# Side-chain requirements of a minibinder against a bacterial DUF4262 protein

The target is a bacterial DUF4262 domain-containing protein, of which the sequence studied may represent a single domain. Its binding site combines an exposed β-strand with neighbouring helices and loops.

Target sequence: MDKLEEKALSDINEYGCHILHVMEDEENPCFSYSIGIQKVSNQSEIIITGLKFELTHSIINNYNNQIKLGKSFKTDTFYSGFLENFDVMFKNVNKIYFKEYFGWARWLYKGDNFNALQLIYPDVDGIWPWQENASTDFKWFIPNLYD

Starting minibinder, 74 residues: QFFRGYYDDPDDPFGQKLFALREAFVRFLEENPDASDEAIARFLDENPVSFDGKPSQIHATRVGDRLTIVVTLN

Co-folded model of the target and the binder:
């Protein structure tokens, strides 16, 4: 009934995915996540933090398109083709973070019975957020949602 | 603060518009501390931000004690 709920369900039906972009505030970096990929394609939802919305919108659509063509993505494996000039890696999102980050997916699935991947990327120098030498600012933009 | 961290990119005009909207929204809440959910939705509807030639859908959601802006693109 809500226009926002109707838009989400329409996108899921037509494209297999609805995408939400959440603006940065004092407590959290900006982030973008999918709603409906598991319902339509039986594959994990995806979340990306710290990148601008035009870019994450393109990346999430790319992920969904590859899934619709039959691809699946492993954790702890490097993938090219999502972020220009950089590999990315996926980690399973721990469900303790779903209430904070996946509110509309929890609405769709009526709880936490879904899986999600965090897309992780390195900084411009190729440093990953889990490395000791990653800056504090970079680590803030890519919070650990998988431990 | 006008731009944040990785988002003060002069080649991201959409992001710049979103941060300007957030500043206007904070001012609106300061001027209207008892604004209803409907008043908030009306403010956001009256201040649309376009993406790729189409208006984006913008709404506020609560995360703890904070109102956070959520954007849906086409």
């Amino acid at each position: 009934m809500d226009k926002l709920e109707e838009k989400a369900l329409s996108d899921i039906n037509e494209y297999g995915c609805h995408i939400l972009h959440v603006m940065e505030d004092e407590e959290n970096p900006c982030f973008s996540y999918s709603i409906g990929i598991q319902k339509v394609s039986n594959q994990s939802e995806i979340i990306i933090t710290g990148l601008k919305f035009e870019l994450t919108h393109s990346i999430i659509n790319n992920y969904n398109n590859q899934i619709k063509l039959g691809k699946s993505f492993k954790t702890d494996t490097f993938y090219s083709g999502f972020l220009e000039n950089f590999d990315v890696m996926f980690k399973n999102v721990n469900k303790i973070y779903f209430k904070e980050y996946f509110g509309w997916a929890r609405w769709l699935y009526k709880g936490d019975n879904f899986n999600a991947l965090q897309l992780i990327y390195p900084d411009v120098d190729g440093i990953w957020p889990w490395q000791e030498n990653a800056s504090t600012d970079f680590k803030w933009f890519i919070p650990n949602l998988y431990d | 603060q006008f731009f944040r961290g990785y988002y003060d990119d002069p080649d991201d005009p959409f992001g710049q518009k979103l941060f300007a909207l957030r500043e206007a929204f904070v001012r609106f809440l300061e001027e209207n501390p008892d604004a209803s959910d409907e008043a908030i939705a009306r403010f956001l509807d009256e201040n649309p931000v376009s993406f790729d030639g189409k208006p984006s859908q913008i709404h506020a959601t609560r995360v703890g004690d904070r109102l956070t802006i959520v954007v849906t693109l086409n």

Binder Ile69 and Val71, in the second strand, form backbone hydrogen bonds with target Met23 and His21, respectively. From the binder's first helix, Leu18 lies against target Met23 and Phe53. All structures and binding outcomes described here are computational estimates, and none has been measured. Each design makes one substitution in the working design, the best sequence up to that point.

## 1. R4Y

Binder Arg4, in the N-terminal loop, has no lasting contact with the target. Taken alone, the R4Y variant is predicted to bind about as tightly as the starting design, which is retained. The tyrosine meets target Tyr121, Phe138 and Phe141, and binder Gly5 gains a backbone hydrogen bond to target Gly50. The cost of ordering a loop may offset these additions.

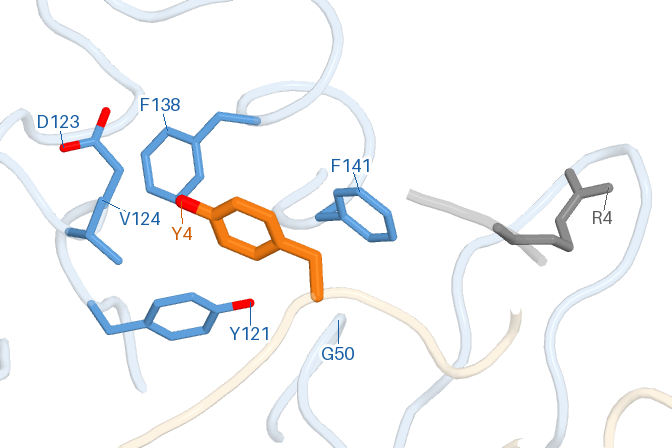
R4Y, with the old binder laid onto the new pose, showing the old side chain in gray, the new in orange, and target residues including Tyr121, Phe138 and Phe141 in blue. Throughout, dashed lines are the polar contacts of just the one model drawn; the text goes by what most predictions agree on, which may be fewer bonds.

## 2. H59A

Binder His59, in the first strand, rests against target Leu4. It would seem that H59A leaves predicted affinity where it was, and histidine stays. Alanine still reaches the same leucine, suggesting that this contact does not require the imidazole ring.

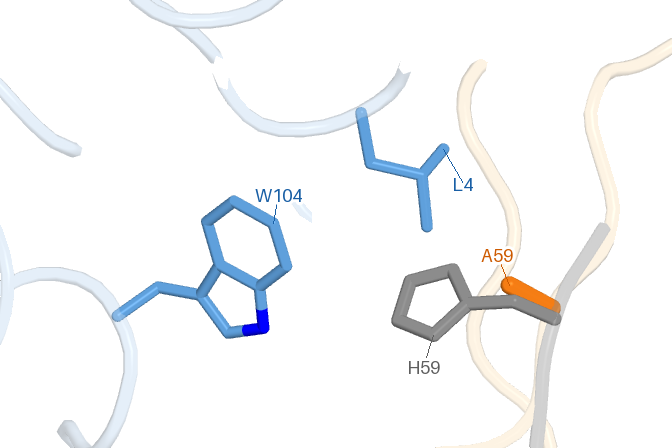
H59A beside target Leu4 and Trp104.

## 3. V71S

Binder Val71 pairs through its backbone with target His21. For the binder carrying V71S, predicted association is strongly disfavored relative to the working design, so valine is kept. The variant cannot be placed reliably on the target, leaving its contacts unknown. Serine has the same backbone bonding groups, so the loss probably reflects valine's strand preference and nonpolar bulk.

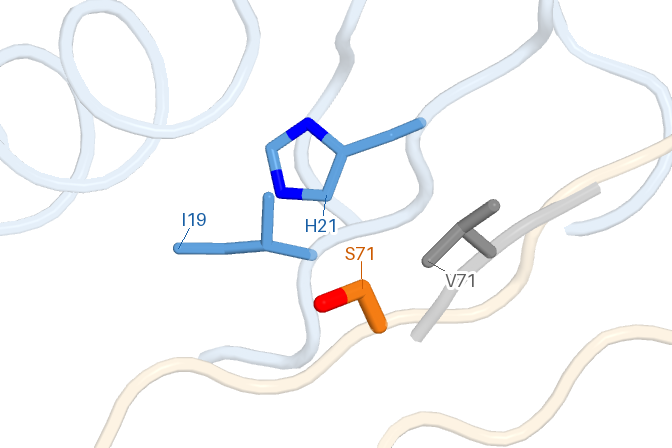
V71S laid onto the earlier design's pose, with target Ile19 and His21.

## 4. F14W

Binder Phe14 sits in the first helix without consistently touching the target. The F14W variant is predicted to bind less tightly than the working design and is set aside. Tryptophan reaches target Phe53 and Glu54, and binder Tyr7 meets target Glu24, but binder Asp12 loses its packing against target Lys52. The larger ring may displace the adjoining loop at a cost exceeding its contribution.

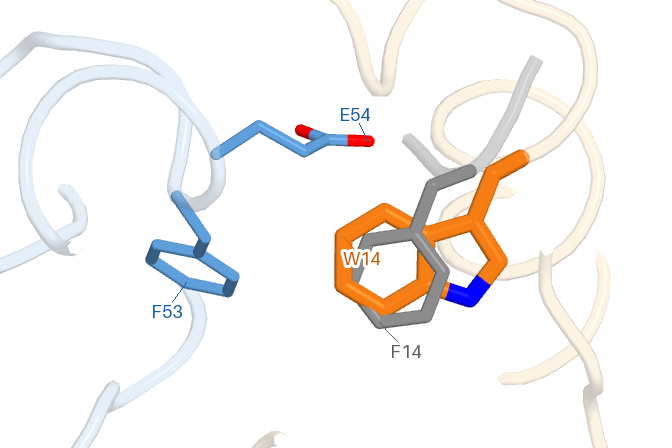
F14W with target Phe53 and Glu54.

## 5. L67V

Binder Leu67 belongs to the second strand but makes no persistent target contact. It would seem that L67V leaves predicted affinity higher, and it enters the working design. Valine does not engage the target either, so contacts do not explain the gain. Its β-branched side chain may favor the extended backbone needed for strand pairing.

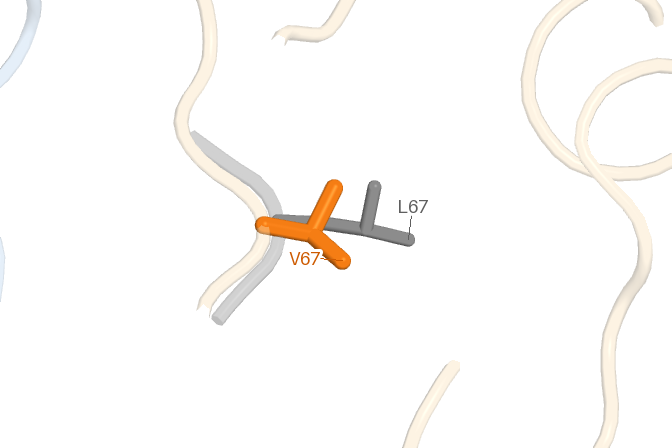
L67V, with no target residue near enough to be drawn.

## 6. F3R

In the working design, binder Phe3 of the N-terminal loop leans on target Phe141. With F3R, computed association is on par with that design, and the substitution is not adopted. Arginine keeps the contact and adds a salt bridge to target Glu24. Binder Leu73 gains target Phe53, while binder Thr72 loses target His18. The cost of desolvating the paired charges may cancel their attraction.

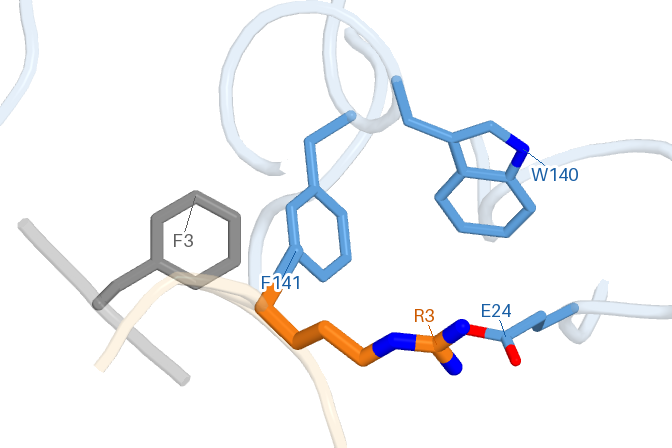
F3R with target Glu24, Trp140 and Phe141, the old binder laid onto the new pose.

## 7. Y6V

Binder Tyr6, in the same loop, currently lies against target Met23 and Lys52. Taken alone, the Y6V variant is expected to bind about as tightly as the working design, which stays unchanged. Valine holds no regular target contact, implying that those of the aromatic ring contribute little.

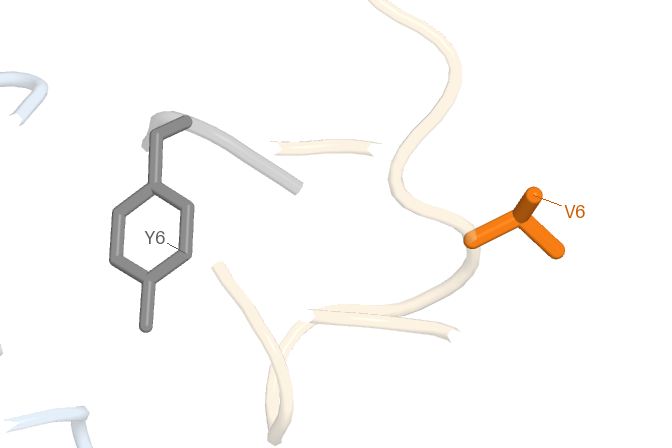
Y6V, the old binder laid onto the new pose, with no target residue close enough to show.

## 8. I58L

Binder Ile58, in the first strand, has no stable partner on the target. I58L would seem to raise predicted affinity and is carried forward alongside L67V. Leucine likewise has no partner, and binder Gln57 loses contact with target Leu4, so the interface offers no direct explanation. Moving the side-chain branch outward may improve packing within the binder.

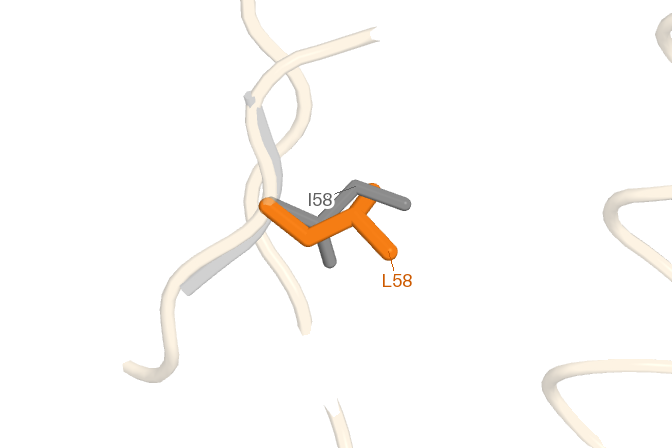
I58L, with no target residue within drawing distance.

## 9. Y6V with Leu58 present

In this working design, binder Tyr6 no longer maintains a target contact. For the binder carrying Y6V, modelled association is on par with the working design, and tyrosine remains. Valine is similarly disengaged, although binder His59 gains a hydrogen bond to target Trp104 and binder Thr68 meets target Met23. These distant adjustments apparently bring little net benefit.

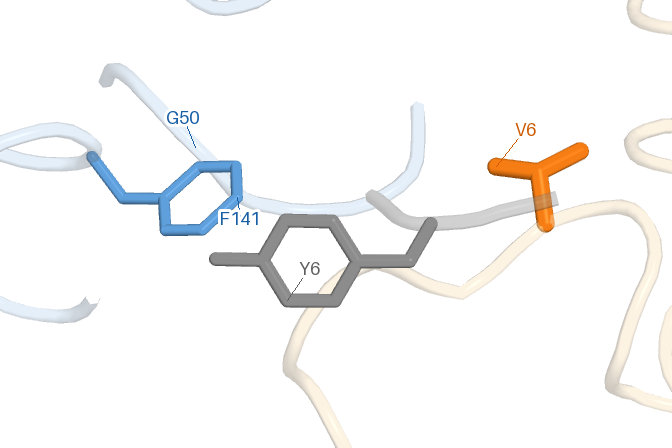
Y6V with target Gly50 and Phe141.

## 10. H59K

Binder His59 now touches both Leu4 and Trp104 of the target. The H59K variant may well match the working design in predicted affinity, and it is not retained. Lysine keeps the leucine contact and forms a salt bridge with target Asp2, while binder Gln57 regains target Leu4. Possibly balancing this, binder Thr68 loses its hydrogen bond to target Asp25, and binder Val70 parts from target Val22.

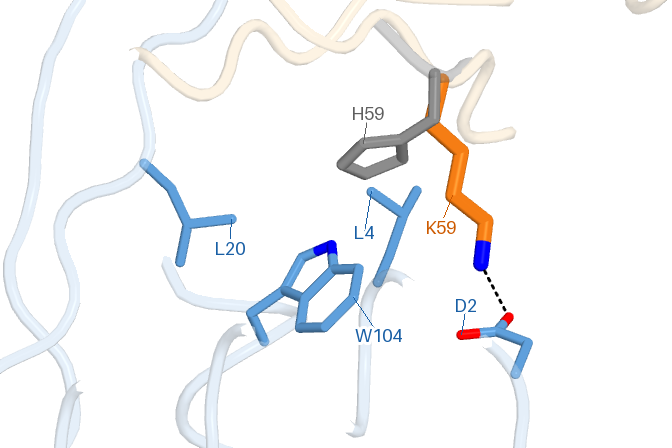
H59K among target Asp2, Leu4, Leu20 and Trp104.

## 11. D9S

Binder Asp9, a loop residue, forms a salt bridge with target Lys52. It would seem that D9S leaves expected affinity unchanged, and the working design stands. Serine gives up the bridge and finds no other partner, while binder Arg22 gains contact with target Glu24. The ion pair is probably worth little in competition with water.

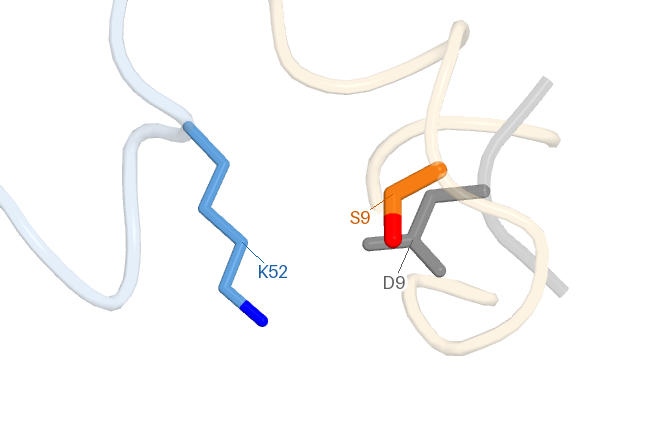
D9S beside target Lys52.

## 12. T72V

Binder Thr72, in the second strand, only grazes target Lys7, His18, Ile19 and Leu20. For the binder carrying T72V, predicted association is favored over the working design, which it replaces. Valine settles against target Lys7 and His18. Binder Gln57 and Thr68 gain contacts with target Leu4 and Met23, respectively, and binder Asn74 hydrogen-bonds to target Lys7, although binder Val70 loses target Val22. Exchanging a hydroxyl for a methyl preserves β-branching and probably makes the side chain easier to bury against the histidine ring and lysine methylenes.

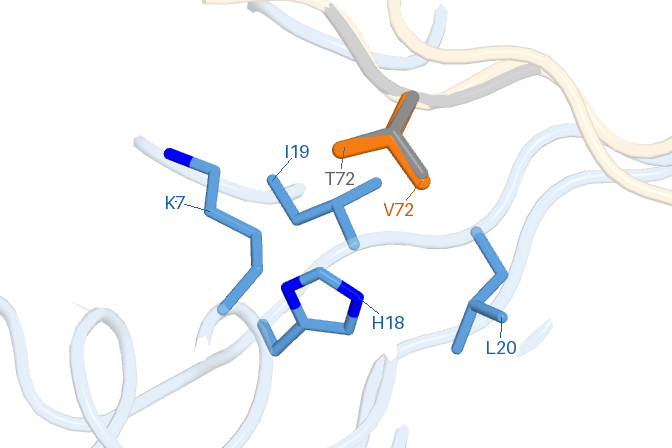
T72V with target Lys7, His18, Ile19 and Leu20.

## 13. Q1W

The binder's N-terminal Gln1 brushes target Val124. Taken alone, the Q1W variant is computed to bind about as tightly as the working design, so glutamine stays. The indole makes fuller contact with that valine, but the hydrogen bond from binder Asn74 to target Lys7 disappears. A chain end may be too mobile to make a useful anchor.

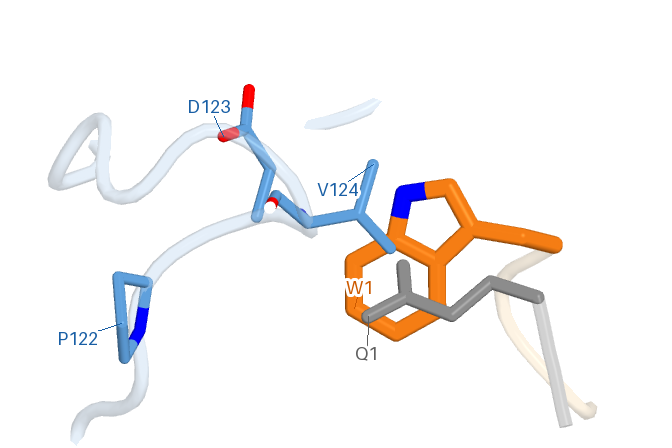
Q1W near target Pro122, Asp123 and Val124.

## 14. Q57F

Binder Gln57, in the first strand, lies against the target's helical Leu4 and Lys7. Q57F appears to leave computed affinity where it was and is not carried forward. Phenylalanine touches the same residues, while binder Asn74 loses its hydrogen bond to target Lys7. Any benefit of greater hydrophobicity may be too small to register.

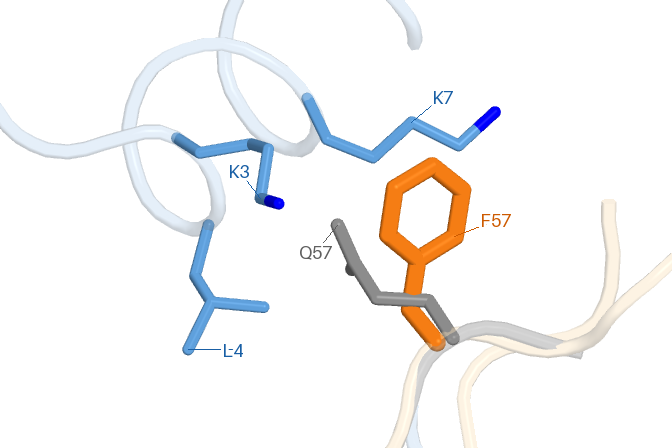
Q57F with target Lys3, Leu4 and Lys7.

## 15. F2Q

Binder Phe2, in the N-terminal loop, makes only glancing contact with target Lys52. With F2Q, predicted association is level with the working design, which is kept. Glutamine forms no lasting contact, consistent with a position that contributes little with either side chain.

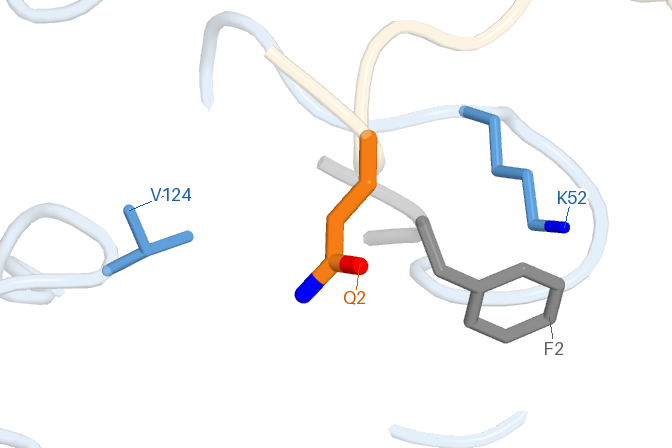
F2Q with target Lys52 and Val124.

## 16. Y6L

Binder Tyr6 now just skims target Glu24. The Y6L variant is predicted to bind about as tightly as the working design, and tyrosine is retained. Leucine rests on target Met23, which other binder residues already cover, perhaps leaving little to gain. As with valine, side-chain identity seems unimportant at this loop position.

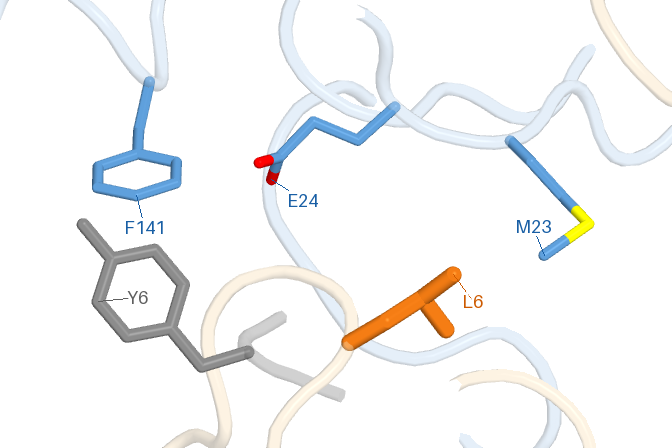
Y6L with target Met23, Glu24 and Phe141.

## What the target asks of a binder

The best design combines L67V, I58L and T72V. Its interface is modelled with confidence, and its predicted binding ranks far above that of the starting design.

Final sequence: QFFRGYYDDPDDPFGQKLFALREAFVRFLEENPDASDEAIARFLDENPVSFDGKPSQLHATRVGDRVTIVVVLN

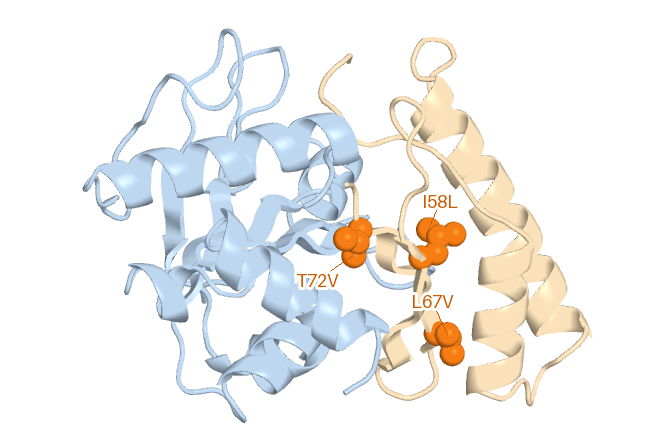
The final complex, with the target in pale blue, the binder in pale orange, and side chains that differ from the start as orange spheres.

The predictions favor an interface built on strand pairing, with binder Ile69 and Val71 bonded to the backbone of target Met23 and His21. Nonpolar, β-branched side chains suit the positions tested along this binder strand: valine is preferred to leucine at 67, to threonine at 72 and, by a wide margin, to serine at 71. Together with the preference for leucine at binder position 58, the result at 67 suggests that residues supporting the fold matter even without touching the target.

Around this core, binder Leu18 covers target Met23 and Phe53, binder Val70 meets target Leu20, and binder Leu73 lies against target His21 and His57. Binder Arg66 complements the acidic target residues Asp25 and Glu100. These positions were not varied, so their apparent need for nonpolar side chains, or a positive charge at 66, rests on the modelled structure alone.

The predictions argue against serine at binder position 71 and the bulk of tryptophan at 14. They are indifferent to the substitutions tried in the N-terminal loop and at binder positions 57 and 59, even those adding salt bridges or aromatic contacts. What they favor is a well-supported pairing strand with compact nonpolar side chains.